Minibinder design against putative DLP12 prophage antitermination protein Q

The target is a putative DLP12 prophage antitermination protein Q from Morganellaceae, and the sequence used may be one domain of it. Its site combines an exposed strand edge with a neighbouring helical surface of hydrophobic and charged residues.

Target sequence: MYRDMQKILSHWGGWVVQGRVNIGWKSVSAGFENAVTYTSNNKLSCSDDDGMVIDGCVAKLRNVGMSQECDFIEDHYVKGISKRAIGRSSKLSESEVRKRMLLAESFILGCLEVLNKNS

Starting minibinder, 85 residues: NESEEEEEEFQVKLPGGISAIININIKKARVDIEIKSPLNPELLKAIISRIEEFIRKNRDKLSKKMLRNLYIALRFLDRELSKLQ

Here is the predicted structure of the unmutated complex.
């Protein structure tokens, strides 16, 4: 199940940017990278209908007090930031980031399952 | 319709010169933001303001896809700003 959610969110992340939103830095200091990076190598996407449904489910994380976890989901799947780098910027271990992301992924899955039953 | 080929470049200047370049192609629904200096709140606010101004002035010319991509850019810029504050 979680492998399916990682695939779904990777396709959603590709859909979010579709190679059309690019935000990059040119830093004179080589030690920092915090760019919004869309994954142009992610050639997989999803339909606009699917993307909008998934995006809505991701956004519901903020409605239930999981705003930081929502940030992690977007950082990883849309911006392509590693979980280790997310941990450094959030002052959390990589293990804690993985745990919180798994909780968020499970929440999103639940939202998607409810929508499938109601449609 | 005829505006779909329009591409506009905006320079964001802070003391010390050009700190970012924003390129928006309405026809291709592309947003490219090139940040030329270290990230800081003043720079992010300036970029956000410039994009918001573009949306306000061009609303009638923007396709759904162009508007979506502009709001995606704003969402991620807002998040970076929040991290620095």
């Amino acid at each position: 199940m979680y492998r399916d959610m990682q695939k779904i969110l990777s396709h959603w992340g590709g859909w979010v940017v579709q190679g059309r939103v690019n935000i990059g830095w040119k830093s004179v200091s080589a030690g920092f990278e915090n760019a919004v990076t869309y994954t142009s190598n992610n050639k997989l996407s999803c339909s606009d209908d699917d993307g909008m449904v998934i995006d809505g489910c991701v956004a519901k994380l903020r409605n239930v007090g999981m705003s930081q976890e929502c940030d992690f989901i977007e950082d990883h799947y849309v911006k392509g930031i590693s979980k280790r780098a997310i941990g450094r910027s959030s002052k959390l271990s990589e293990s804690e980031v993985r745990k919180r992301m798994l909780l968020a992924e499970s929440f999103i899955l639940g939202c998607l399952e409810v929508l499938n039953k109601n449609s | 319709n005829e505006s779909e080929e329009e591409e506009e470049e905006f320079q964001v200047k802070l003391p010390g010169g050009i700190s970012a370049i924003i390129n928006i192609n309405i026809k291709k629904a592309r947003v490219d933001i090139e940040i030329k200096s270290p990230l800081n709140p003043e720079l992010l606010k300036a970029i956000i303001s410039r994009i918001e101004e573009f949306i306000r002035k061009n609303r009638d010319k923007l396709s759904k896809k162009m508007l979506r991509n502009l709001y995606i850019a704003l969402r991620f810029l807002d998040r970076e700003l929040s991290k620095l504050q």

At the start, V31, V33's forerunner aside, the binder's third strand pairs its backbone with the target stretch from R20 to K26, while its second helix lies against the side chains of that stretch and reaches target D55, D71, E74 and D75. All structures and binding effects here are inferred by computation, not observed. Each trial mutates the template, meaning the best design so far, and is compared with it.

Trial 1. The predicted outcome of L39->Y is a loss of binding. Binder L39 sits in a loop and rests against target W25. With tyrosine there, the complex cannot be modelled reliably, so it is only an inference that the larger, more polar ring fits poorly beside the tryptophan. The starting design remains the template.

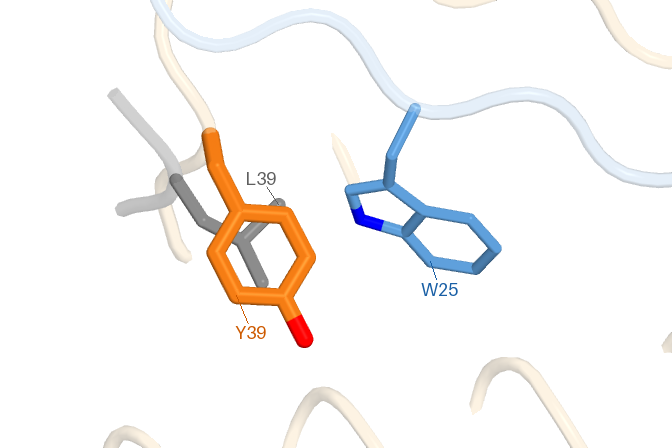
L39->Y beside target W25, with the old side chain in gray, the new one in orange and the target in blue. These views use one predicted model apiece and draw its polar contacts as dashes; only those that persist from model to model count as bonds in the text.

Trial 2. My read on R68->Q with I72->Y is a large predicted loss in affinity. Both lie on the binder's second helix, where R68 has no stable partner and I72 touches target V21. The variant has no dependable placement. Tyrosine may crowd a space suited to isoleucine, but the mutations are not separated, and neither is kept.

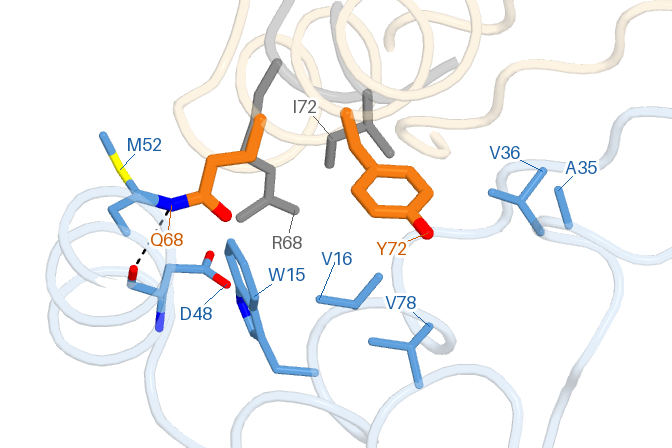
I72->Y and R68->Q among target residues including W15, V16, D48 and M52.

Trial 3. The computed verdict on I35->D with F76->R is reduced binding. Binder I35 pairs its backbone with target G24 and K26 and leans on W25, while binder F76, on the second helix, meets target V36, E74 and V78. No clear bound arrangement emerges, plausibly because charges replace hydrophobic contacts. The template stands.

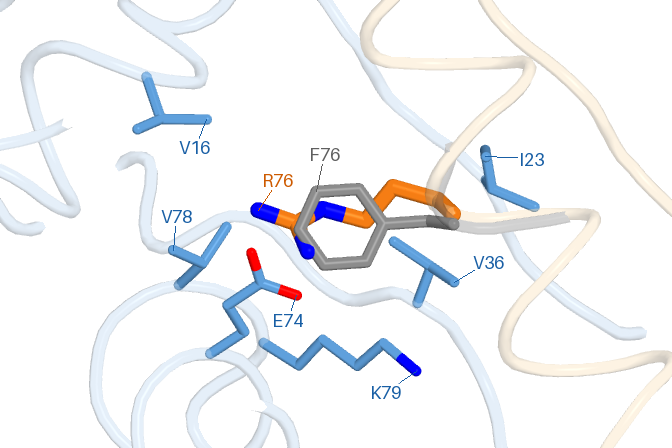
F76->R laid onto the earlier design's pose, near target I23, V36, E74 and V78.

Trial 4. With L39->V and R68->D in place, the target is predicted to be engaged less well than by the template. Valine shortens the loop side chain that meets target W25, and aspartate reverses the charge of a helix residue with no lasting contact. The modelled complex is too uncertain to show which matters, and both are dropped.

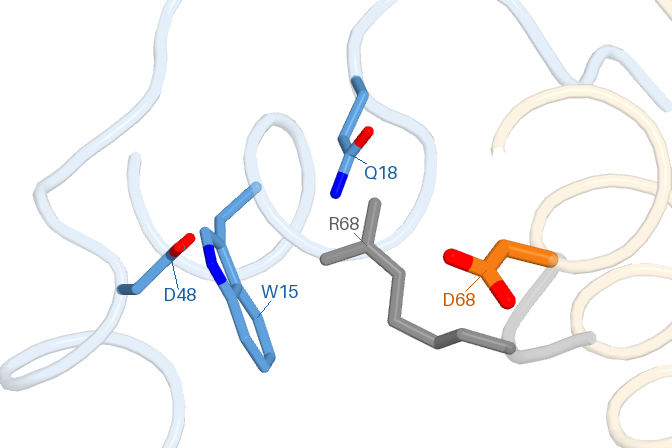
R68->D with target W15, Q18 and D48.

Trial 5. The outcome of R68->K is a large predicted gain in binding. Where arginine has no stable partner, lysine lies against target W15 and hydrogen-bonds to its backbone. The charge is unchanged, so the slimmer side chain probably fits better. Elsewhere, binder K28 gains a backbone hydrogen bond to target R20, binder K64 a salt bridge to target D49, and binder N69 contact with target G19. Binder I35, R75 and F76 lose their respective links to target K26, E74 and V78. This variant becomes the template.

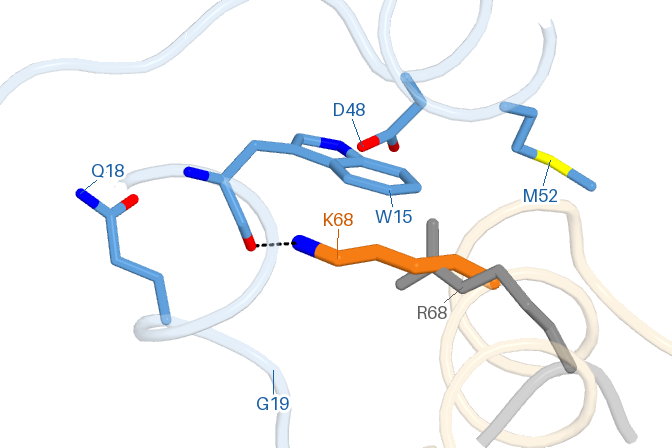
R68->K with target W15, Q18, G19, D48 and M52.

Trial 6. For D32->I, I read the prediction as a large loss in affinity. Both side chains only graze target N22 from the binder's third strand, so the local contacts do not explain the result. Further off, binder F76 loses target V36, and binder R30 no longer holds its charge near target R20. D32 stays.

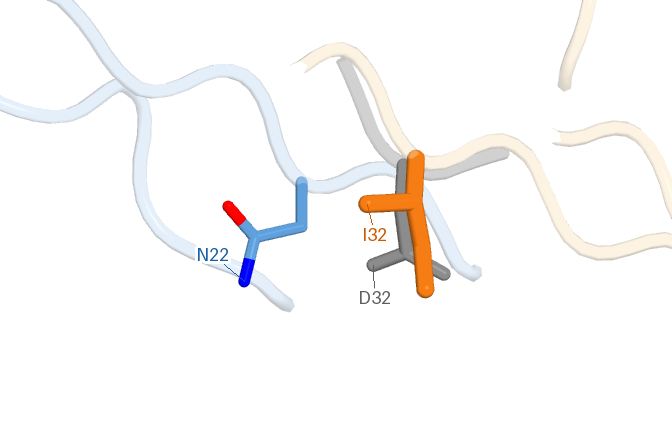
D32->I beside target N22.

Trial 7. The verdict on K28->Q, E34->M and L77->I is reduced predicted binding. Binder loop position 28 gives up its backbone hydrogen bond to target R20, while strand position 34 still skims target G24 and helix position 77 still meets target I23. Binder N69 also lets go of target R20, although binder R75 regains target E74. The looser hold on R20 may be the cost, but no single mutation can be blamed. None is kept.

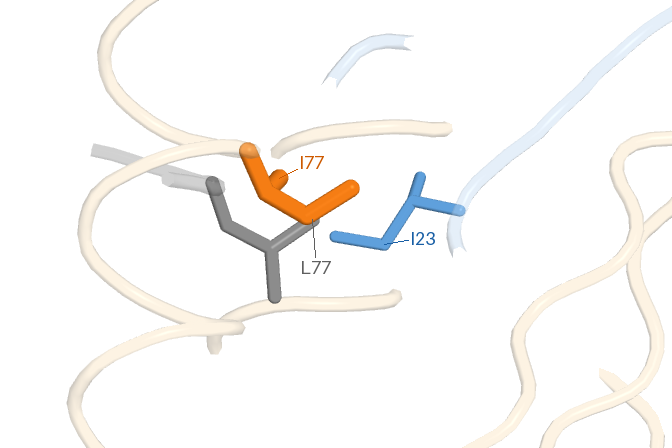
L77->I beside target I23.

Trial 8. With K28->R, D32->N and I72->Y in place, modelled engagement is far worse. In the template, binder K28 bonds to target R20, D32 brushes target N22, and I72 nestles against target V16 and V21. The variant cannot be placed with confidence. Tyrosine at 72 again accompanies a large loss, which suggests crowding without proving it. The template is unchanged.

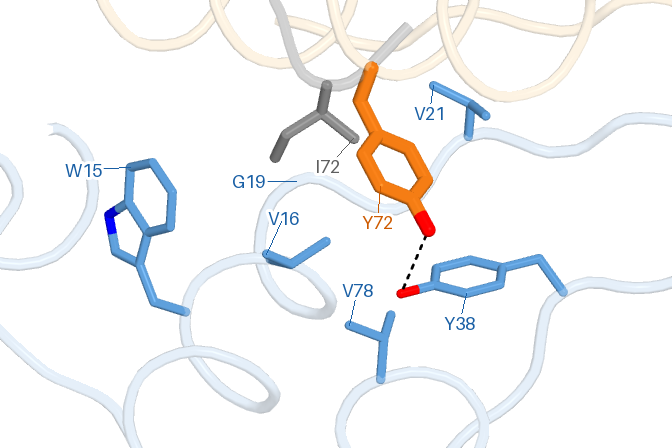
I72->Y among target residues including W15, V16, G19 and V21.

Trial 9. The computed outcome of F76->E is a large loss of binding. Binder F76 covers a hydrophobic patch of target V16, A35 and V36. Glutamate instead touches target I23, hydrogen-bonds to target Y38 and forms a salt bridge with target K79, while packing around binder R75 and R79 shifts. The polar bonds apparently do not repay putting a charge in nonpolar surroundings, and the mutation is discarded.

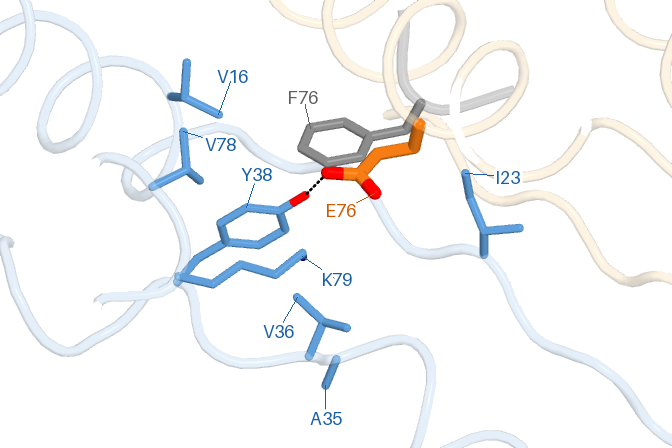
F76->E with target V16, I23, A35, V36, Y38 and K79.

Trial 10. My read on I33->V, N69->H and L77->K is a steep fall in expected affinity. Binder I33 and L77 both press on target I23, from strand and helix respectively, and binder N69 fits against target G19, R20 and V21, bonding to the R20 backbone. No trustworthy complex results. A charge beside I23 or a bulky ring at 69 could each be responsible. The set is dropped.

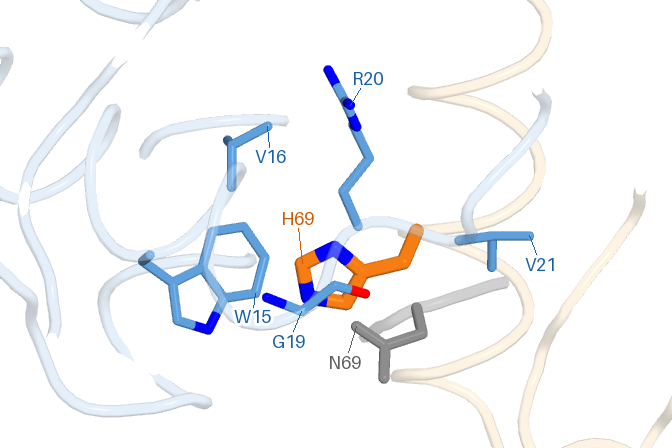
N69->H with target W15, V16, G19, R20 and V21.

Trial 11. The predicted verdict on K64->F is reduced binding. On the second helix, binder K64 touches target D48 and forms a salt bridge with D49, whereas phenylalanine turns to target M52. Binder K28 and N69 lose their hold on target R20, though new contacts form with target E74 and K79. The acidic patch seems to prefer a positive partner, and K64 stays.

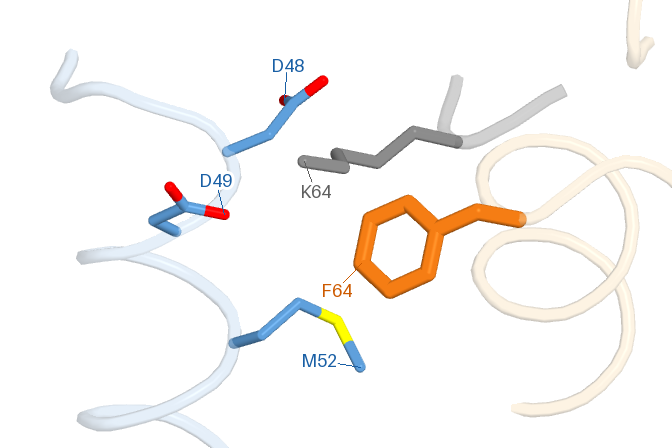
K64->F with target D48, D49 and M52.

Trial 12. With F76->N in place, the target is predicted to be engaged far less well. Packing against target V16, A35 and V36 gives way to glancing contact with I23 and V36, although binder R75 gains packing on target D55. Asparagine is neutral, so the likely problem is that it is too small and polar to cover the patch. It is not kept.

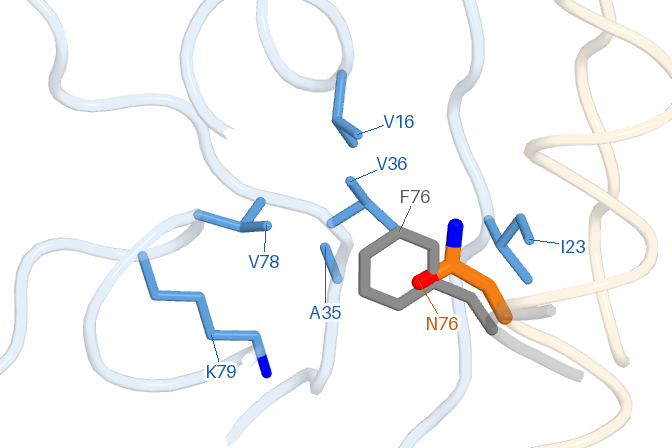
F76->N among target residues including V16, I23, A35 and V36.

Trial 13. The outcome of I33->V, P38->E and D78->A is a predicted gain in binding. Binder V33 preserves the backbone pairing with target N22 and G24 and the contact with I23. In the binder's loop, P38 only skims target K26 and V28, whereas E38 rests on V28 and hydrogen-bonds to its backbone. Helix position 78 hardly reaches target R62 before or after. The loop contact is the most visible change, but its contribution is not isolated. All three mutations enter the template.

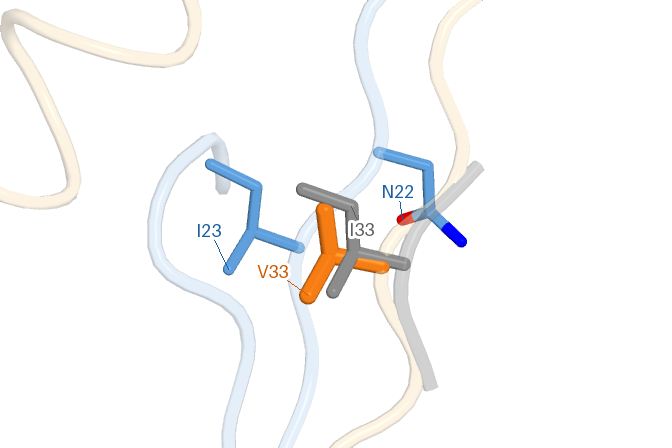
I33->V with target N22 and I23.

Trial 14. I read S37->Q, N69->Q and R75->M as a large loss in computed affinity. Binder loop residue S37 lightly touches target W25 and K26, N69 fits along target G19 to V21, and R75 forms a salt bridge with target D55 and meets A59. The variant's position on the target is unresolved. Removing that charge or lengthening the closely fitted asparagine could account for the loss. The template stands.

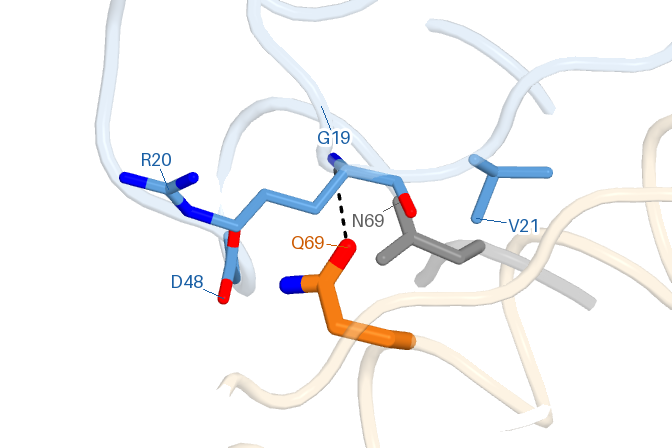
N69->Q with target G19, R20, V21 and D48.

Trial 15. The verdict on K64->A with F76->R is sharply reduced predicted binding. Alanine cannot keep the salt bridge to target D49, and arginine brings a charge to the position covering target V16, A35 and V36. There is no reliable structure to inspect, but the result agrees with the single mutations at both positions. Neither is carried forward.

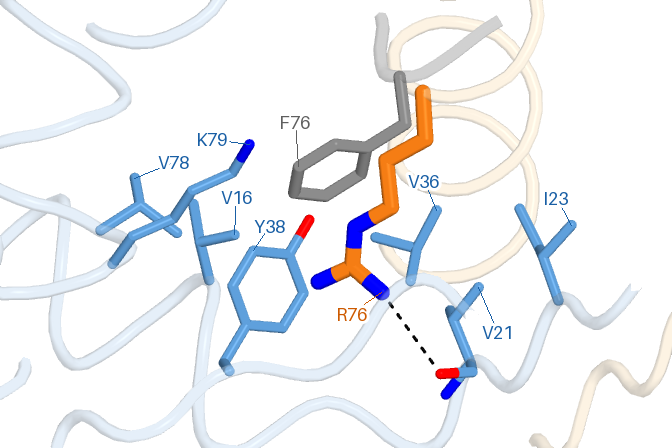
F76->R among target residues including V16, I23, V36 and K79.

Trial 16. With E34->T and F76->I in place, the target is predicted to be engaged better than by the template. Binder position 34 remains at the fringe of target G24, while position 76 moves from target V16, A35 and V36 onto I23. Binder R75 gains packing on target D55 and a salt bridge with E74, and binder R79 loses its bond to the target D71 backbone and its packing on E74. A compact hydrophobe may let the helix settle differently, and threonine may favor the strand. Both join the template, with the credit undivided.

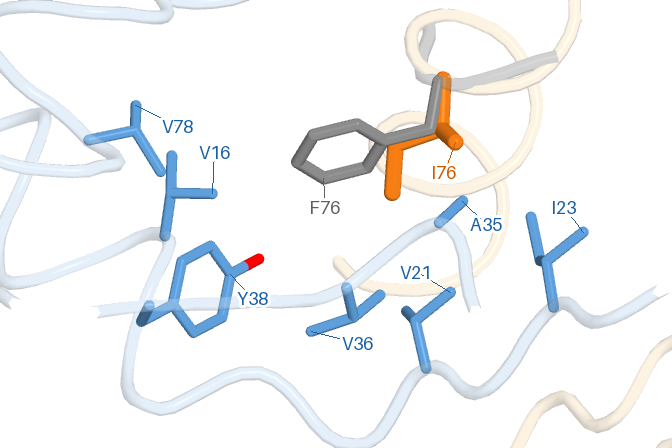
F76->I among target residues including V16, I23, A35 and V36.

Trial 17. The modelled outcome of L39->I, I76->M and R79->W is a large loss of binding. Binder L39 and I76 rest on target W25 and I23 respectively, and binder R79, on the second helix, forms salt bridges with target D71, E74 and D75. The variant finds no convincing placement. Losing the charge facing that acidic cluster is a plausible cause, though either reshaped hydrophobe may contribute. All are dropped.

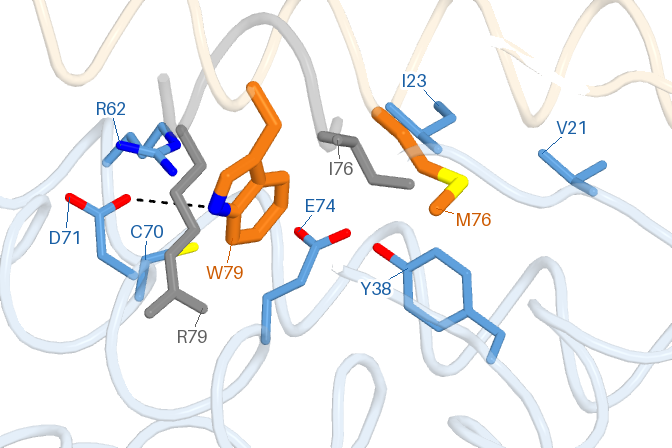
R79->W and I76->M among target residues including I23, R62, D71 and E74.

Trial 18. My read on K68->D, R75->Y and R79->K is a large predicted loss in affinity. In the template, binder K68 holds target W15 and M52, R75 pairs with target D55 and E74, and R79 with target D71, E74 and D75. The new contacts cannot be read with confidence, but reversing one positive charge, removing another and shortening a third probably suits this acidic surface poorly. The template is retained.

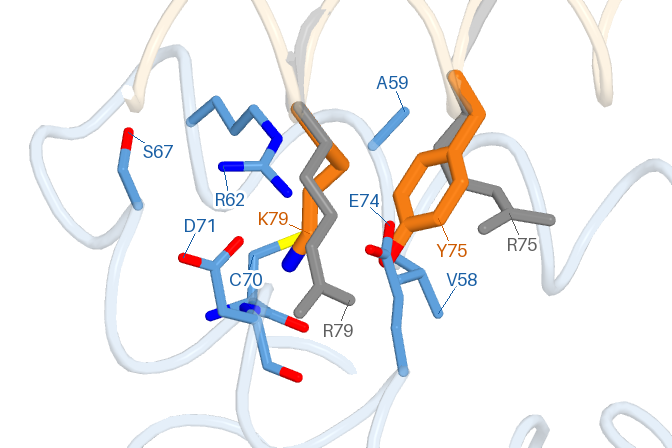
R79->K and R75->Y laid onto the earlier design's pose, near target A59, R62, D71 and E74.

The best design overall comes from trial 16 and carries I33->V, E34->T, P38->E, R68->K, F76->I and D78->A. It is predicted to bind far better than the start, and its interface is modelled with confidence.

Final sequence: NESEEEEEEFQVKLPGGISAIININIKKARVDVTIKSELNPELLKAIISRIEEFIRKNRDKLSKKMLKNLYIALRILARELSKLQ

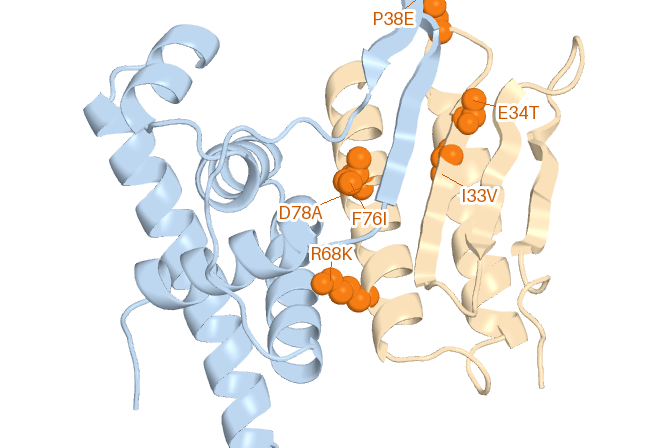
The final complex, with the target in pale blue, the binder in pale orange and side chains that differ from the start as orange spheres.

The predictions favor a binder that extends the target's strand and lays a helix beside it. Binder V31, V33, I35 and S37 supply backbone pairing from target R20 to K26. Around that seam, moderately sized aliphatic side chains are favored: binder V33, I76 and L77 on target I23, I72 on target V16 and V21, and I35 and L39 on target W25. Binder K28 and N69 hold target R20 at one end, and binder E38 meets target V28 at the other.

Along the helix, the predictions favor positive side chains: lysine at binder 68 against target W15, lysines at 64 and 65 facing target D49 and D48, and arginines at 75 and 79 facing target D55, D71, E74 and D75. K68 has the clearest support, whereas the arginines are only ever changed alongside other residues.

On the evidence of single mutations, the predictions disfavor glutamate or asparagine at binder 76, phenylalanine at 64, tyrosine at 39 and, for reasons the contacts leave unclear, isoleucine at 32. Combined mutations give weaker grounds for avoiding tyrosine at 72, aspartate at 68, larger residues at 69 and charges at 35 or 77. Above all, they favor keeping position 76 hydrophobic, even when a polar replacement offers new bonds.